# Reshaping a nanobody against a CARD domain-containing protein

A helical histidine, whose ring can both pack against side chains and form hydrogen bonds, marks the binding site on a CARD domain-containing protein from Candidatus Levybacteria. All structures and binding outcomes here are computed predictions, not measurements.

Target, possibly one domain of the protein: MLKHFYSYIVETESIEIELANLDLSEKEKEHLLRLVDSNINHSVVDTILSELCEEDKKEFLKHIKNKNQEKSWKMLYSKIQNAEEKIKKAAEDVKKEILEDIRALKKAK

Starting nanobody: QVQLQESGGGLVQPGGSLRLSCSASGSGLTFQSMGWYRQALGKQRELVANIFYGGKTNYIDSVKGRFTISRDNAKNMVYLQMNSLKPEDTAVYFCNALAISEIDPFDIDEYWGQGTQVTVSS

Structure prediction before any mutation:
């Protein structure tokens, strides 16, 4: 998957394993993993932007665009209480929903 | 490349209602957040409401309970239902969106509409 500034605190291996157990083409697996990455990223970005004032939002977007992981985390630690825990929860909530959906597809088979 | 088109502004009496709409277009983009800002004559532009991709909403205090923001992710539309309008709500209302490339999540930018006038007067 893509390497986001938060990737080192969010594991996606569990989703990759569950997808590998489905009878999918490599093209279908790649597509689904891109959707997983996108959904996690939307949830994480929503969480961050909801905690930042307008000026901080602009600066944070600049750090994302420059792919500056160090400045991203430095800002988040200073501006958001429990930033790492909130980001991890935002990602885990999406992972839980995705895993439930995958498991439901397996039962319907 | 992103185009935001507002509609629904106009003249209304105090206590009346208006519904603003904004259509966002752009190939290969996801609209992370969409929302409304307003600027009254001689004042700075201020946030009114925004709604995130996941549906979480945010409002300024002066409009809570009177305004409702919603979005249609499939059509990339955002709406602002404005009820119990007051003269102090008179302003140009601007649609705002954050767009992320579907291919490159680091390609994220803010976009603005041209604005629509809302006037509340008798």
């Amino acid at each position: 998957m893509l390497k986001h500034f938060y990737s080192y605190i969010v594991e996606t291996e569990s989703i990759e394993i569950e997808l590998a157990n489905l009878d999918l083409s490599e093209k279908e697996k790649e597509h689904l993993l891109r959707l997983v990455d996108s959904n996690i990223n939307h949830s994480v970005v929503d969480t961050i932007l909801s905690e930042l004032c307008e000026e901080d939002k602009k600066e944070f977007l600049k750090h994302i665009k420059n792919k500056n992981q160090e400045k991203s985390w430095k800002m988040l630690y200073s501006k958001i209480q429990n930033a790492e825990e909130k980001i991890k929860k935002a990602a885990e909530d999406v992972k839980k929903e995705i895993l439930e959906d995958i498991r439901a597809l397996k039962k319907a088979k | 490349q992103v185009q935001l088109q507002e509609s629904g502004g106009g003249l209304v009496q105090p206590g009346g209602s208006l519904r603003l709409s904004c259509s966002a277009s752009g190939s290969g983009l996801t609209f992370q957040s969409m929302g409304w800002y307003r600027q009254a004559l001689g004042k700075q532009r201020e946030l009114v409401a925004n709604i995130f991709y996941g549906g979480k909403t945010n409002y300024i205090d002066s409009v809570k309970g009177r305004f409702t923001i919603s979005r249609d992710n499939a059509k990339n539309m955002v709406y602002l239902q404005m009820n119990s309008l007051k003269p102090e709500d008179t302003a140009v209302y601007f649609c705002n969106a954050l767009a992320i490339s579907e291919i490159d999540p680091f390609d994220i930018d803010e976009y603005w509409g041209q604005g629509t006038q809302v006037t509340v007067s008798s």

Numbering is sequential along each chain, not by an antibody scheme. Initially, the binder's CDR1 and CDR2 meet the target helix from His42 to Ser50, while CDR3 reaches target Leu2, His4 and the stretch from Leu61 to Lys67. Each mutant is compared with the parent sequence, the best design so far.

## 1. Phe106→Pro

What does proline do at this CDR3 position?

Predicted affinity decreases sharply. Phe106 rests against target Ile64 and Lys67 in the parent, whereas the mutant has no reliable pose. Lost aromatic packing or a constrained loop may be responsible.

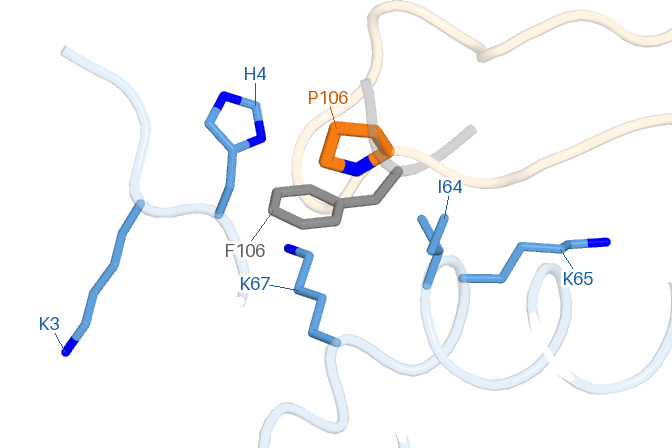
Phe106→Pro laid onto the parent's pose near target Ile64 and Lys67, with the old side chain gray, the new one orange and target residues blue. These views use one predicted model apiece and draw its polar contacts as dashes; only those that persist from model to model count as bonds in the text.

## 2. Thr30→Asn/Phe52→Ile

How do these CDR1 and CDR2 substitutions fare together?

Predicted affinity is lower. The parent's Thr30 touches target His42, and its Phe52 covers target Asp46, Leu49 and Ser50. Isoleucine may cover that surface less well, but the mutant's placement is uncertain and neither substitution is isolated.

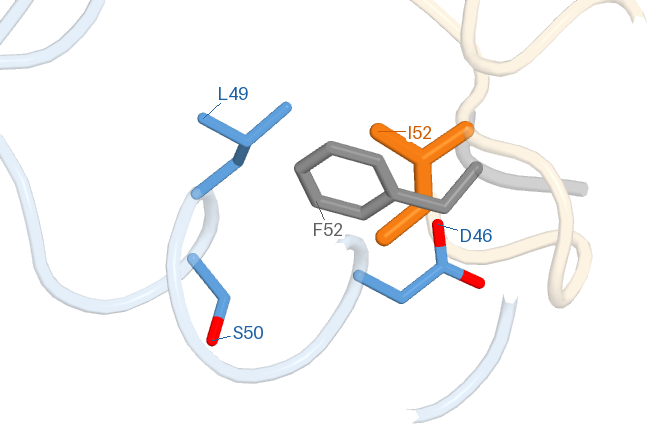
Phe52→Ile beside target Asp46, Leu49 and Ser50.

## 3. Gly54→Tyr/Asn58→Lys/Phe106→Pro

What happens when two CDR2 substitutions accompany the proline?

Predicted affinity increases greatly, and this becomes the parent sequence. Tyr54 keeps glycine's backbone hydrogen bond to target Asp46, adding hydrogen bonding to Asn39 and packing against His42 and Ser43. Lys58 bonds to the backbone of target Ser50, where asparagine had no lasting contact. Pro106 lies against target Leu2 and His4 rather than Ile64 and Lys67. Since proline alone is harmful, the CDR2 pair probably supplies the gain.

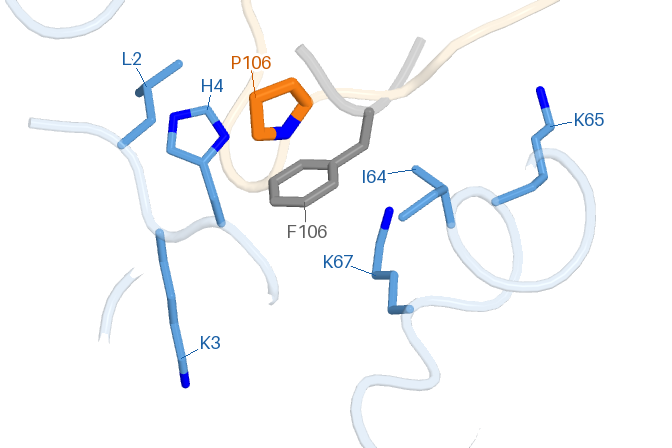
Phe106→Pro among target Leu2, His4, Ile64 and Lys67.

## 4. Tyr53→Lys/Tyr54→Arg

What if both CDR2 tyrosines become positively charged residues?

Predicted affinity is much lower. Lys53 still touches target His42 but loses the backbone bond to Asp46. Arg54 trades tyrosine's contacts for a salt bridge with target Glu97. The pose shifts and binder Phe52 leaves target Leu49 and Ser50, so the bridge appears poor compensation.

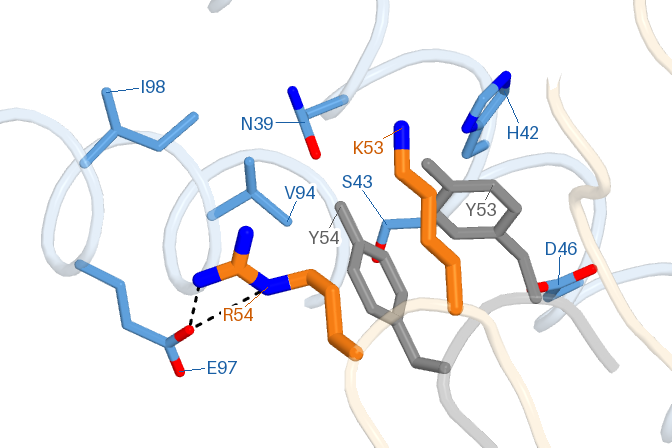
Tyr53→Lys/Tyr54→Arg with target Asn39, His42, Asp46 and Glu97.

## 5. Lys56→Arg/Pro105→Phe/Pro106→Phe

What comes of an arginine in CDR2 and two aromatic rings in CDR3?

Predicted affinity is about the same, and the parent stays. Arg56 retains lysine's hydrogen bond to target Ser50. Position 105 moves from target Lys67 to Leu2, His4, Asp37, Ser38 and Asn41, while position 106 returns to Ile64 and Lys67. Losses elsewhere, including binder Leu98 against target Leu49, may offset the added packing.

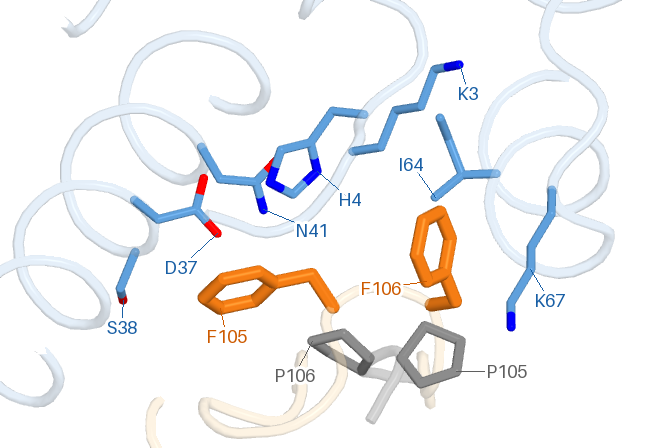
Pro105→Phe/Pro106→Phe near target His4, Asn41, Ile64 and Lys67, with the parent laid onto the mutant's pose.

## 6. Tyr53→Gly

How does the design respond to removing this side chain?

Predicted affinity decreases steeply. Tyr53 lies against target His42 and bonds through its backbone to Asp46, while the glycine mutant cannot be placed reliably. The ring may both supply packing and steady the loop.

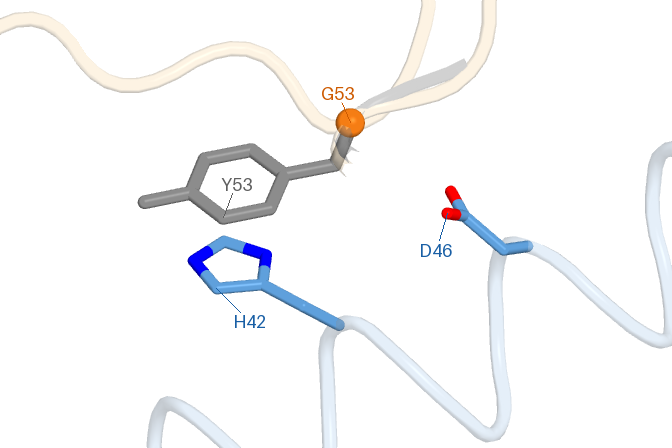
Tyr53→Gly laid onto the parent's pose beside target His42 and Asp46.

## 7. Tyr53→Lys/Leu98→Val

What does lysine at 53 do alongside a shorter residue at 98?

Predicted affinity is far lower. No dependable pose emerges. Both Tyr53's contact with target His42 and Leu98's with target Leu49 and Leu61 are plausibly weakened, but their shares cannot be separated.

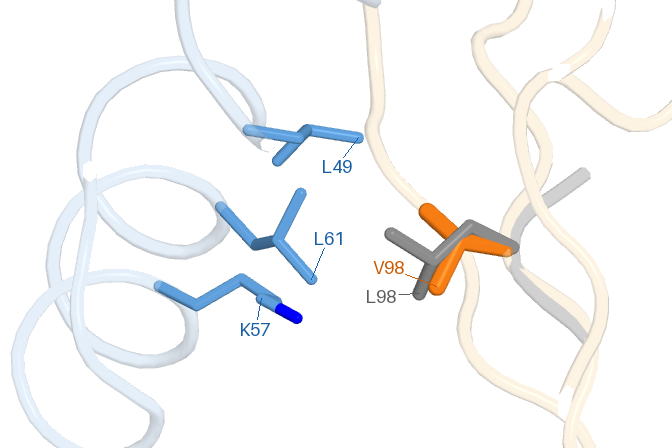
Leu98→Val laid onto the parent's pose near target Leu49, Lys57 and Leu61.

## 8. Ser33→Phe/Tyr53→Arg

Suppose CDR1 gains a ring while CDR2 swaps one for arginine: what follows?

A large decrease in predicted affinity follows. Phe33 presses against target Leu49, which serine only grazes. Arg53 keeps tyrosine's contacts and adds a hydrogen bond to target His42. These gains do not explain the result, though binder Leu98 loses target Leu49, and binder Asp104 and Pro106 lose target Leu2.

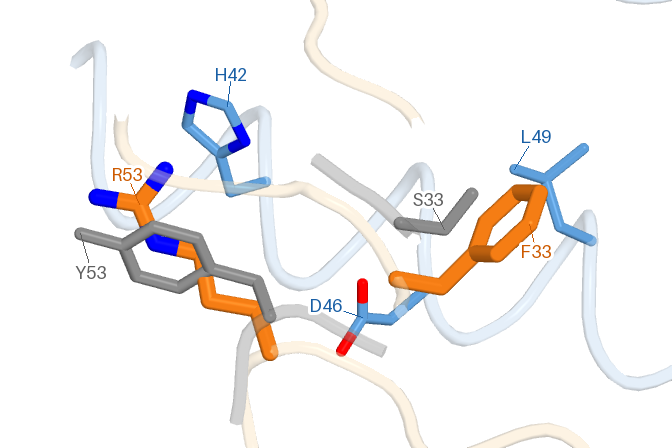
Ser33→Phe/Tyr53→Arg with target His42, Asp46 and Leu49.

## 9. Leu98→Ile

What is the effect of moving a side-chain branch?

Predicted affinity increases, and Ile98 is carried forward. It keeps leucine's contact with target Leu61 but gives up Leu49. Nearby, binder Asp104 gains a salt bridge with target Lys67, while binder Asp109 loses one with Lys65. Branching closer to the backbone may settle CDR3 differently, although the contacts give no clear reason.

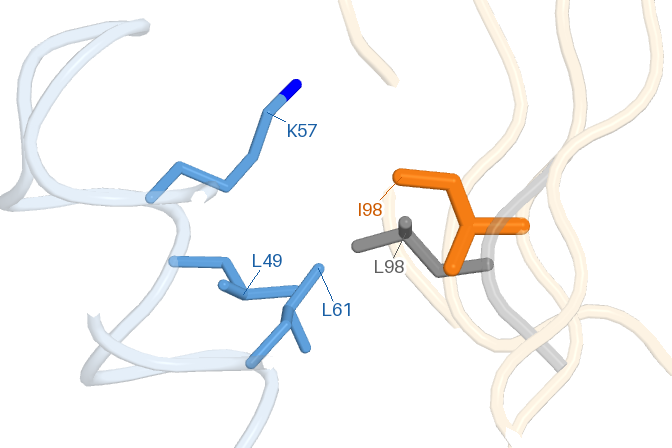
Leu98→Ile beside target Leu49, Lys57 and Leu61.

## 10. Gln32→Ser/Ile108→Leu

How does a smaller polar residue in CDR1 combine with leucine in CDR3?

Predicted affinity is higher, and both substitutions join the parent sequence. Ser32 gives up glutamine's hydrogen bonds to target His42 and Asp46, but binder Thr30 now bonds to His42. Leu108 keeps target Leu61 and also reaches Val45, which Gln32 used to touch. The smaller residue may make room for these contacts, though neither substitution is tested alone.

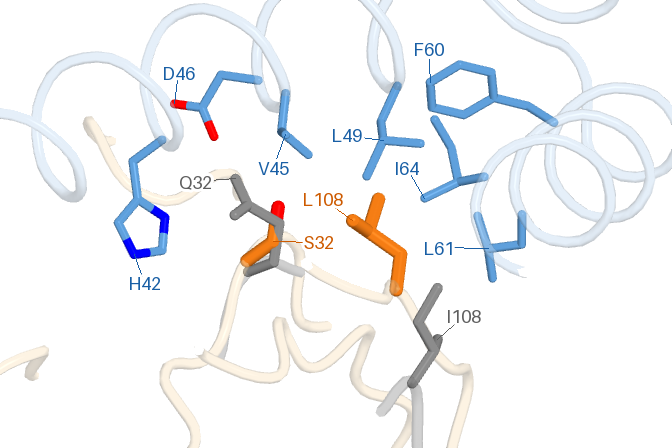
Gln32→Ser/Ile108→Leu with target His42, Val45, Asp46 and Leu61.

## 11. Ser32→Ala/Tyr54→Gly

What if position 32 loses its hydroxyl and 54 reverts to glycine?

Predicted affinity decreases. Ala32, like serine, only brushes the target helix. Gly54 keeps the backbone bond to target Asp46 but loses Asn39, His42 and Ser43, making the missing tyrosine the likelier cause.

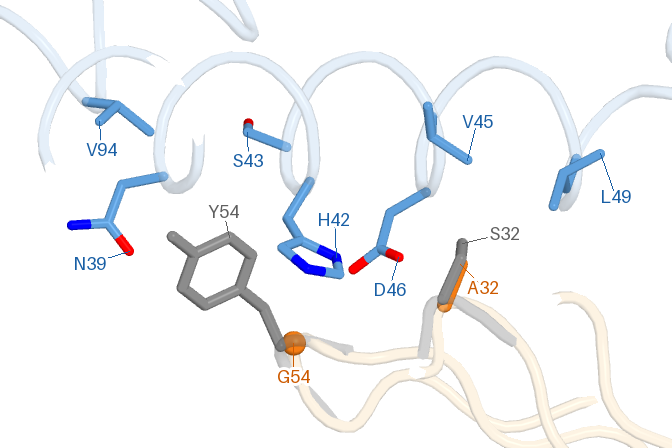
Ser32→Ala/Tyr54→Gly near target Asn39, His42, Ser43 and Asp46.

## 12. Ser33→Gly

How does glycine compare with serine here?

It gives lower predicted affinity. Serine's faint contact with target Leu49 disappears, yet other binder residues gain contacts. The contacts leave the result unexplained, and a more flexible CDR1 is one possibility.

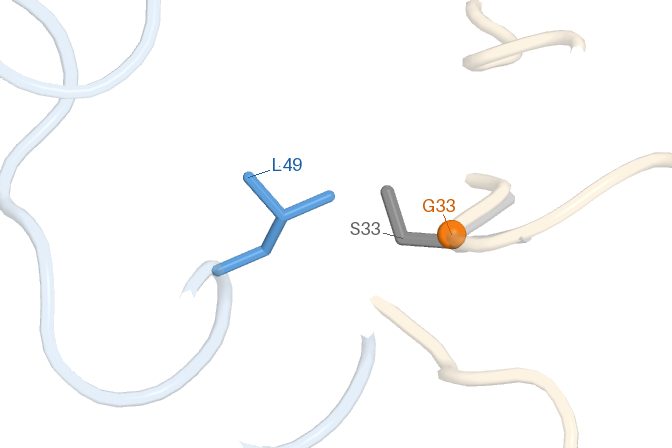
Ser33→Gly beside target Leu49.

## 13. Ile103→Asp/Pro106→Phe

What do an acid and a ring bring to CDR3?

Predicted affinity is essentially unchanged, so neither is kept. Ile103 skims target Leu2, whereas Asp103 forms a salt bridge with target Arg34. Phe106 exchanges target Leu2 and His4 for Ile64 and Lys67, and binder Asp104 loses target Leu2 and Lys3. The loop seems to trade comparable sets of contacts.

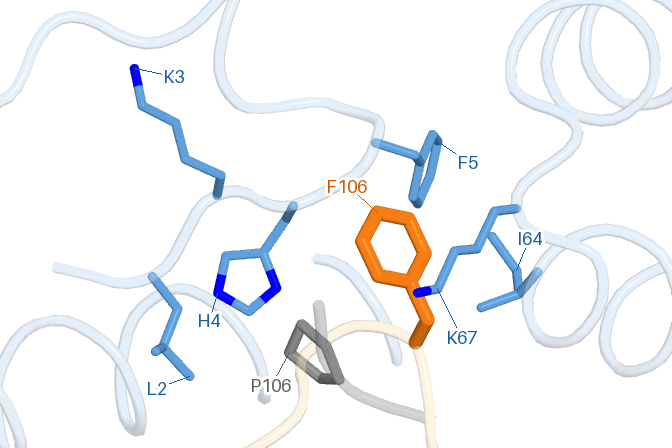
Pro106→Phe among target Leu2, His4, Ile64 and Lys67.

## 14. Tyr53→Met/Tyr54→His/Asp109→Asn

What results from replacing both tyrosines and neutralizing a CDR3 acid?

Predicted affinity is much lower. Met53 preserves tyrosine's contacts, but His54 holds only target Asp46, losing Asn39, His42 and Ser43. Asn109 reduces the salt bridge with target Lys65 to a hydrogen bond. Reduced aromatic surface and lost charge pairing could both contribute.

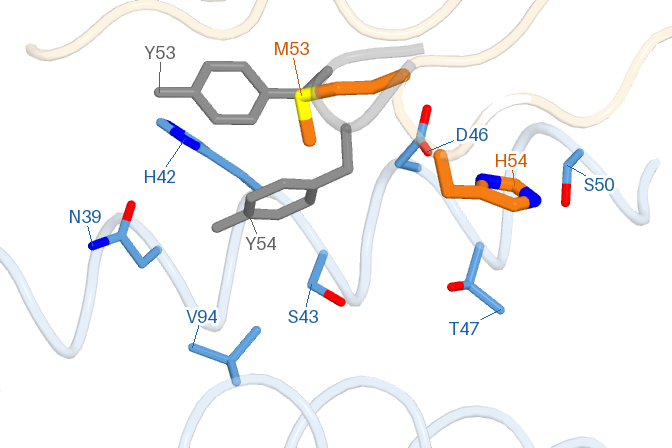
Tyr53→Met/Tyr54→His with target Asn39, His42, Ser43 and Asp46.

## 15. Thr30→Ile

What happens when this CDR1 residue becomes nonpolar?

Predicted affinity decreases greatly. Isoleucine touches target His42 but cannot form threonine's hydrogen bond, suggesting that the histidine favors a polar partner here. Binder Asp107 also loses its salt bridge with target Lys67.

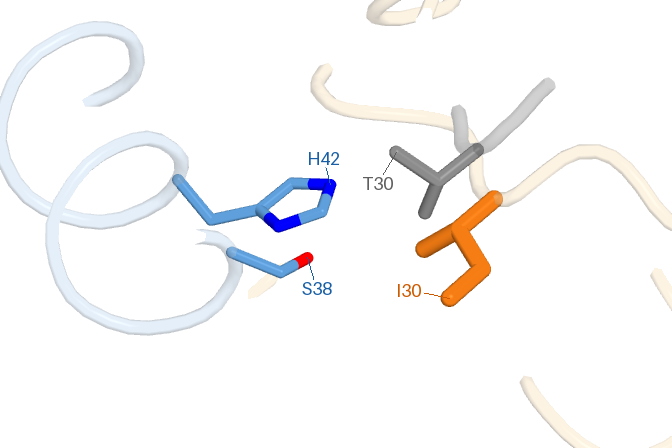
Thr30→Ile beside target Ser38 and His42.

## 16. Asn50→Ser/Tyr53→Asn/Glu102→Pro

How do smaller CDR2 residues fare with another CDR3 proline?

Predicted affinity is far lower, and the mutant has no trustworthy pose. Binder Asn50 and Glu102 make no persistent target contact in the parent, so suspicion falls on losing Tyr53 against target His42. Altered loop shapes could also matter.

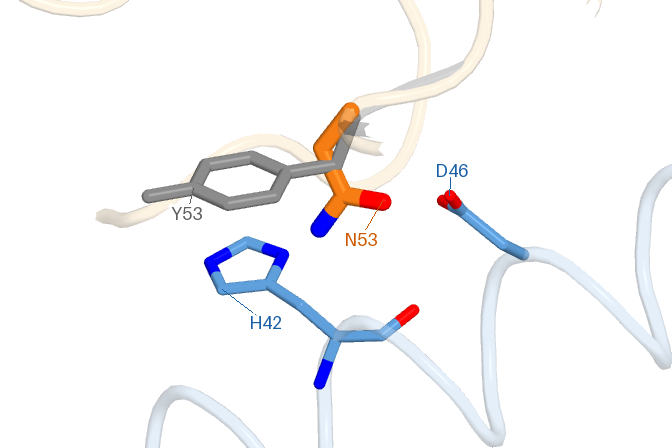
Tyr53→Asn laid onto the parent's pose near target His42 and Asp46.

## What this target wants

The best design is mutant 10, carrying Gln32→Ser/Gly54→Tyr/Asn58→Lys/Leu98→Ile/Phe106→Pro/Ile108→Leu. Its interface is confidently modelled, and its predicted affinity is far higher than the starting nanobody's.

Final sequence: QVQLQESGGGLVQPGGSLRLSCSASGSGLTFSSMGWYRQALGKQRELVANIFYYGKTKYIDSVKGRFTISRDNAKNMVYLQMNSLKPEDTAVYFCNAIAISEIDPPDLDEYWGQGTQVTVSS

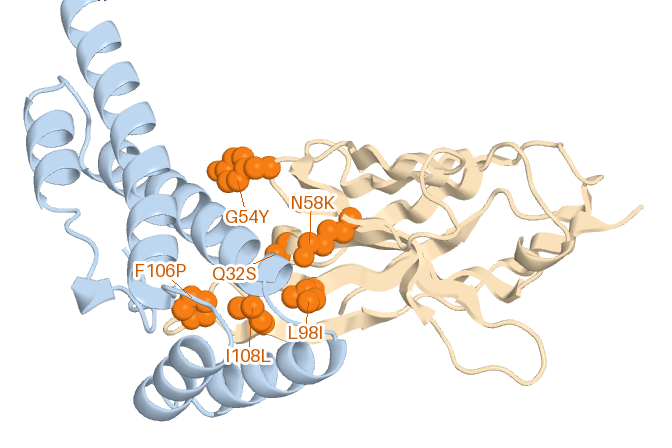
The final complex, with the target pale blue, the binder pale orange and side chains that differ from the start as orange spheres.

The predictions favor surrounding target His42 with a hydrogen-bonding threonine at binder position 30 and tyrosines at 53 and 54, whose backbones bond to target Asp46. Further along, binder Phe52 covers the helix and Lys58 reaches the backbone of target Ser50. The favored design has small serines at 32 and 33, with Ile98 and Leu108 meeting the target's hydrophobic Val45, Leu49 and Leu61. Acidic binder residues at 107 and 109 pair with the target's Lys65 and Lys67 patch.

Once CDR2 carries Tyr54 and Lys58, the predictions tolerate variation at binder positions 103, 105 and 106. They disfavor isoleucine at 30, glycine at 33 and every tested mutant that replaces Tyr53 or Tyr54, even when a new salt bridge or hydrogen bond appears in exchange.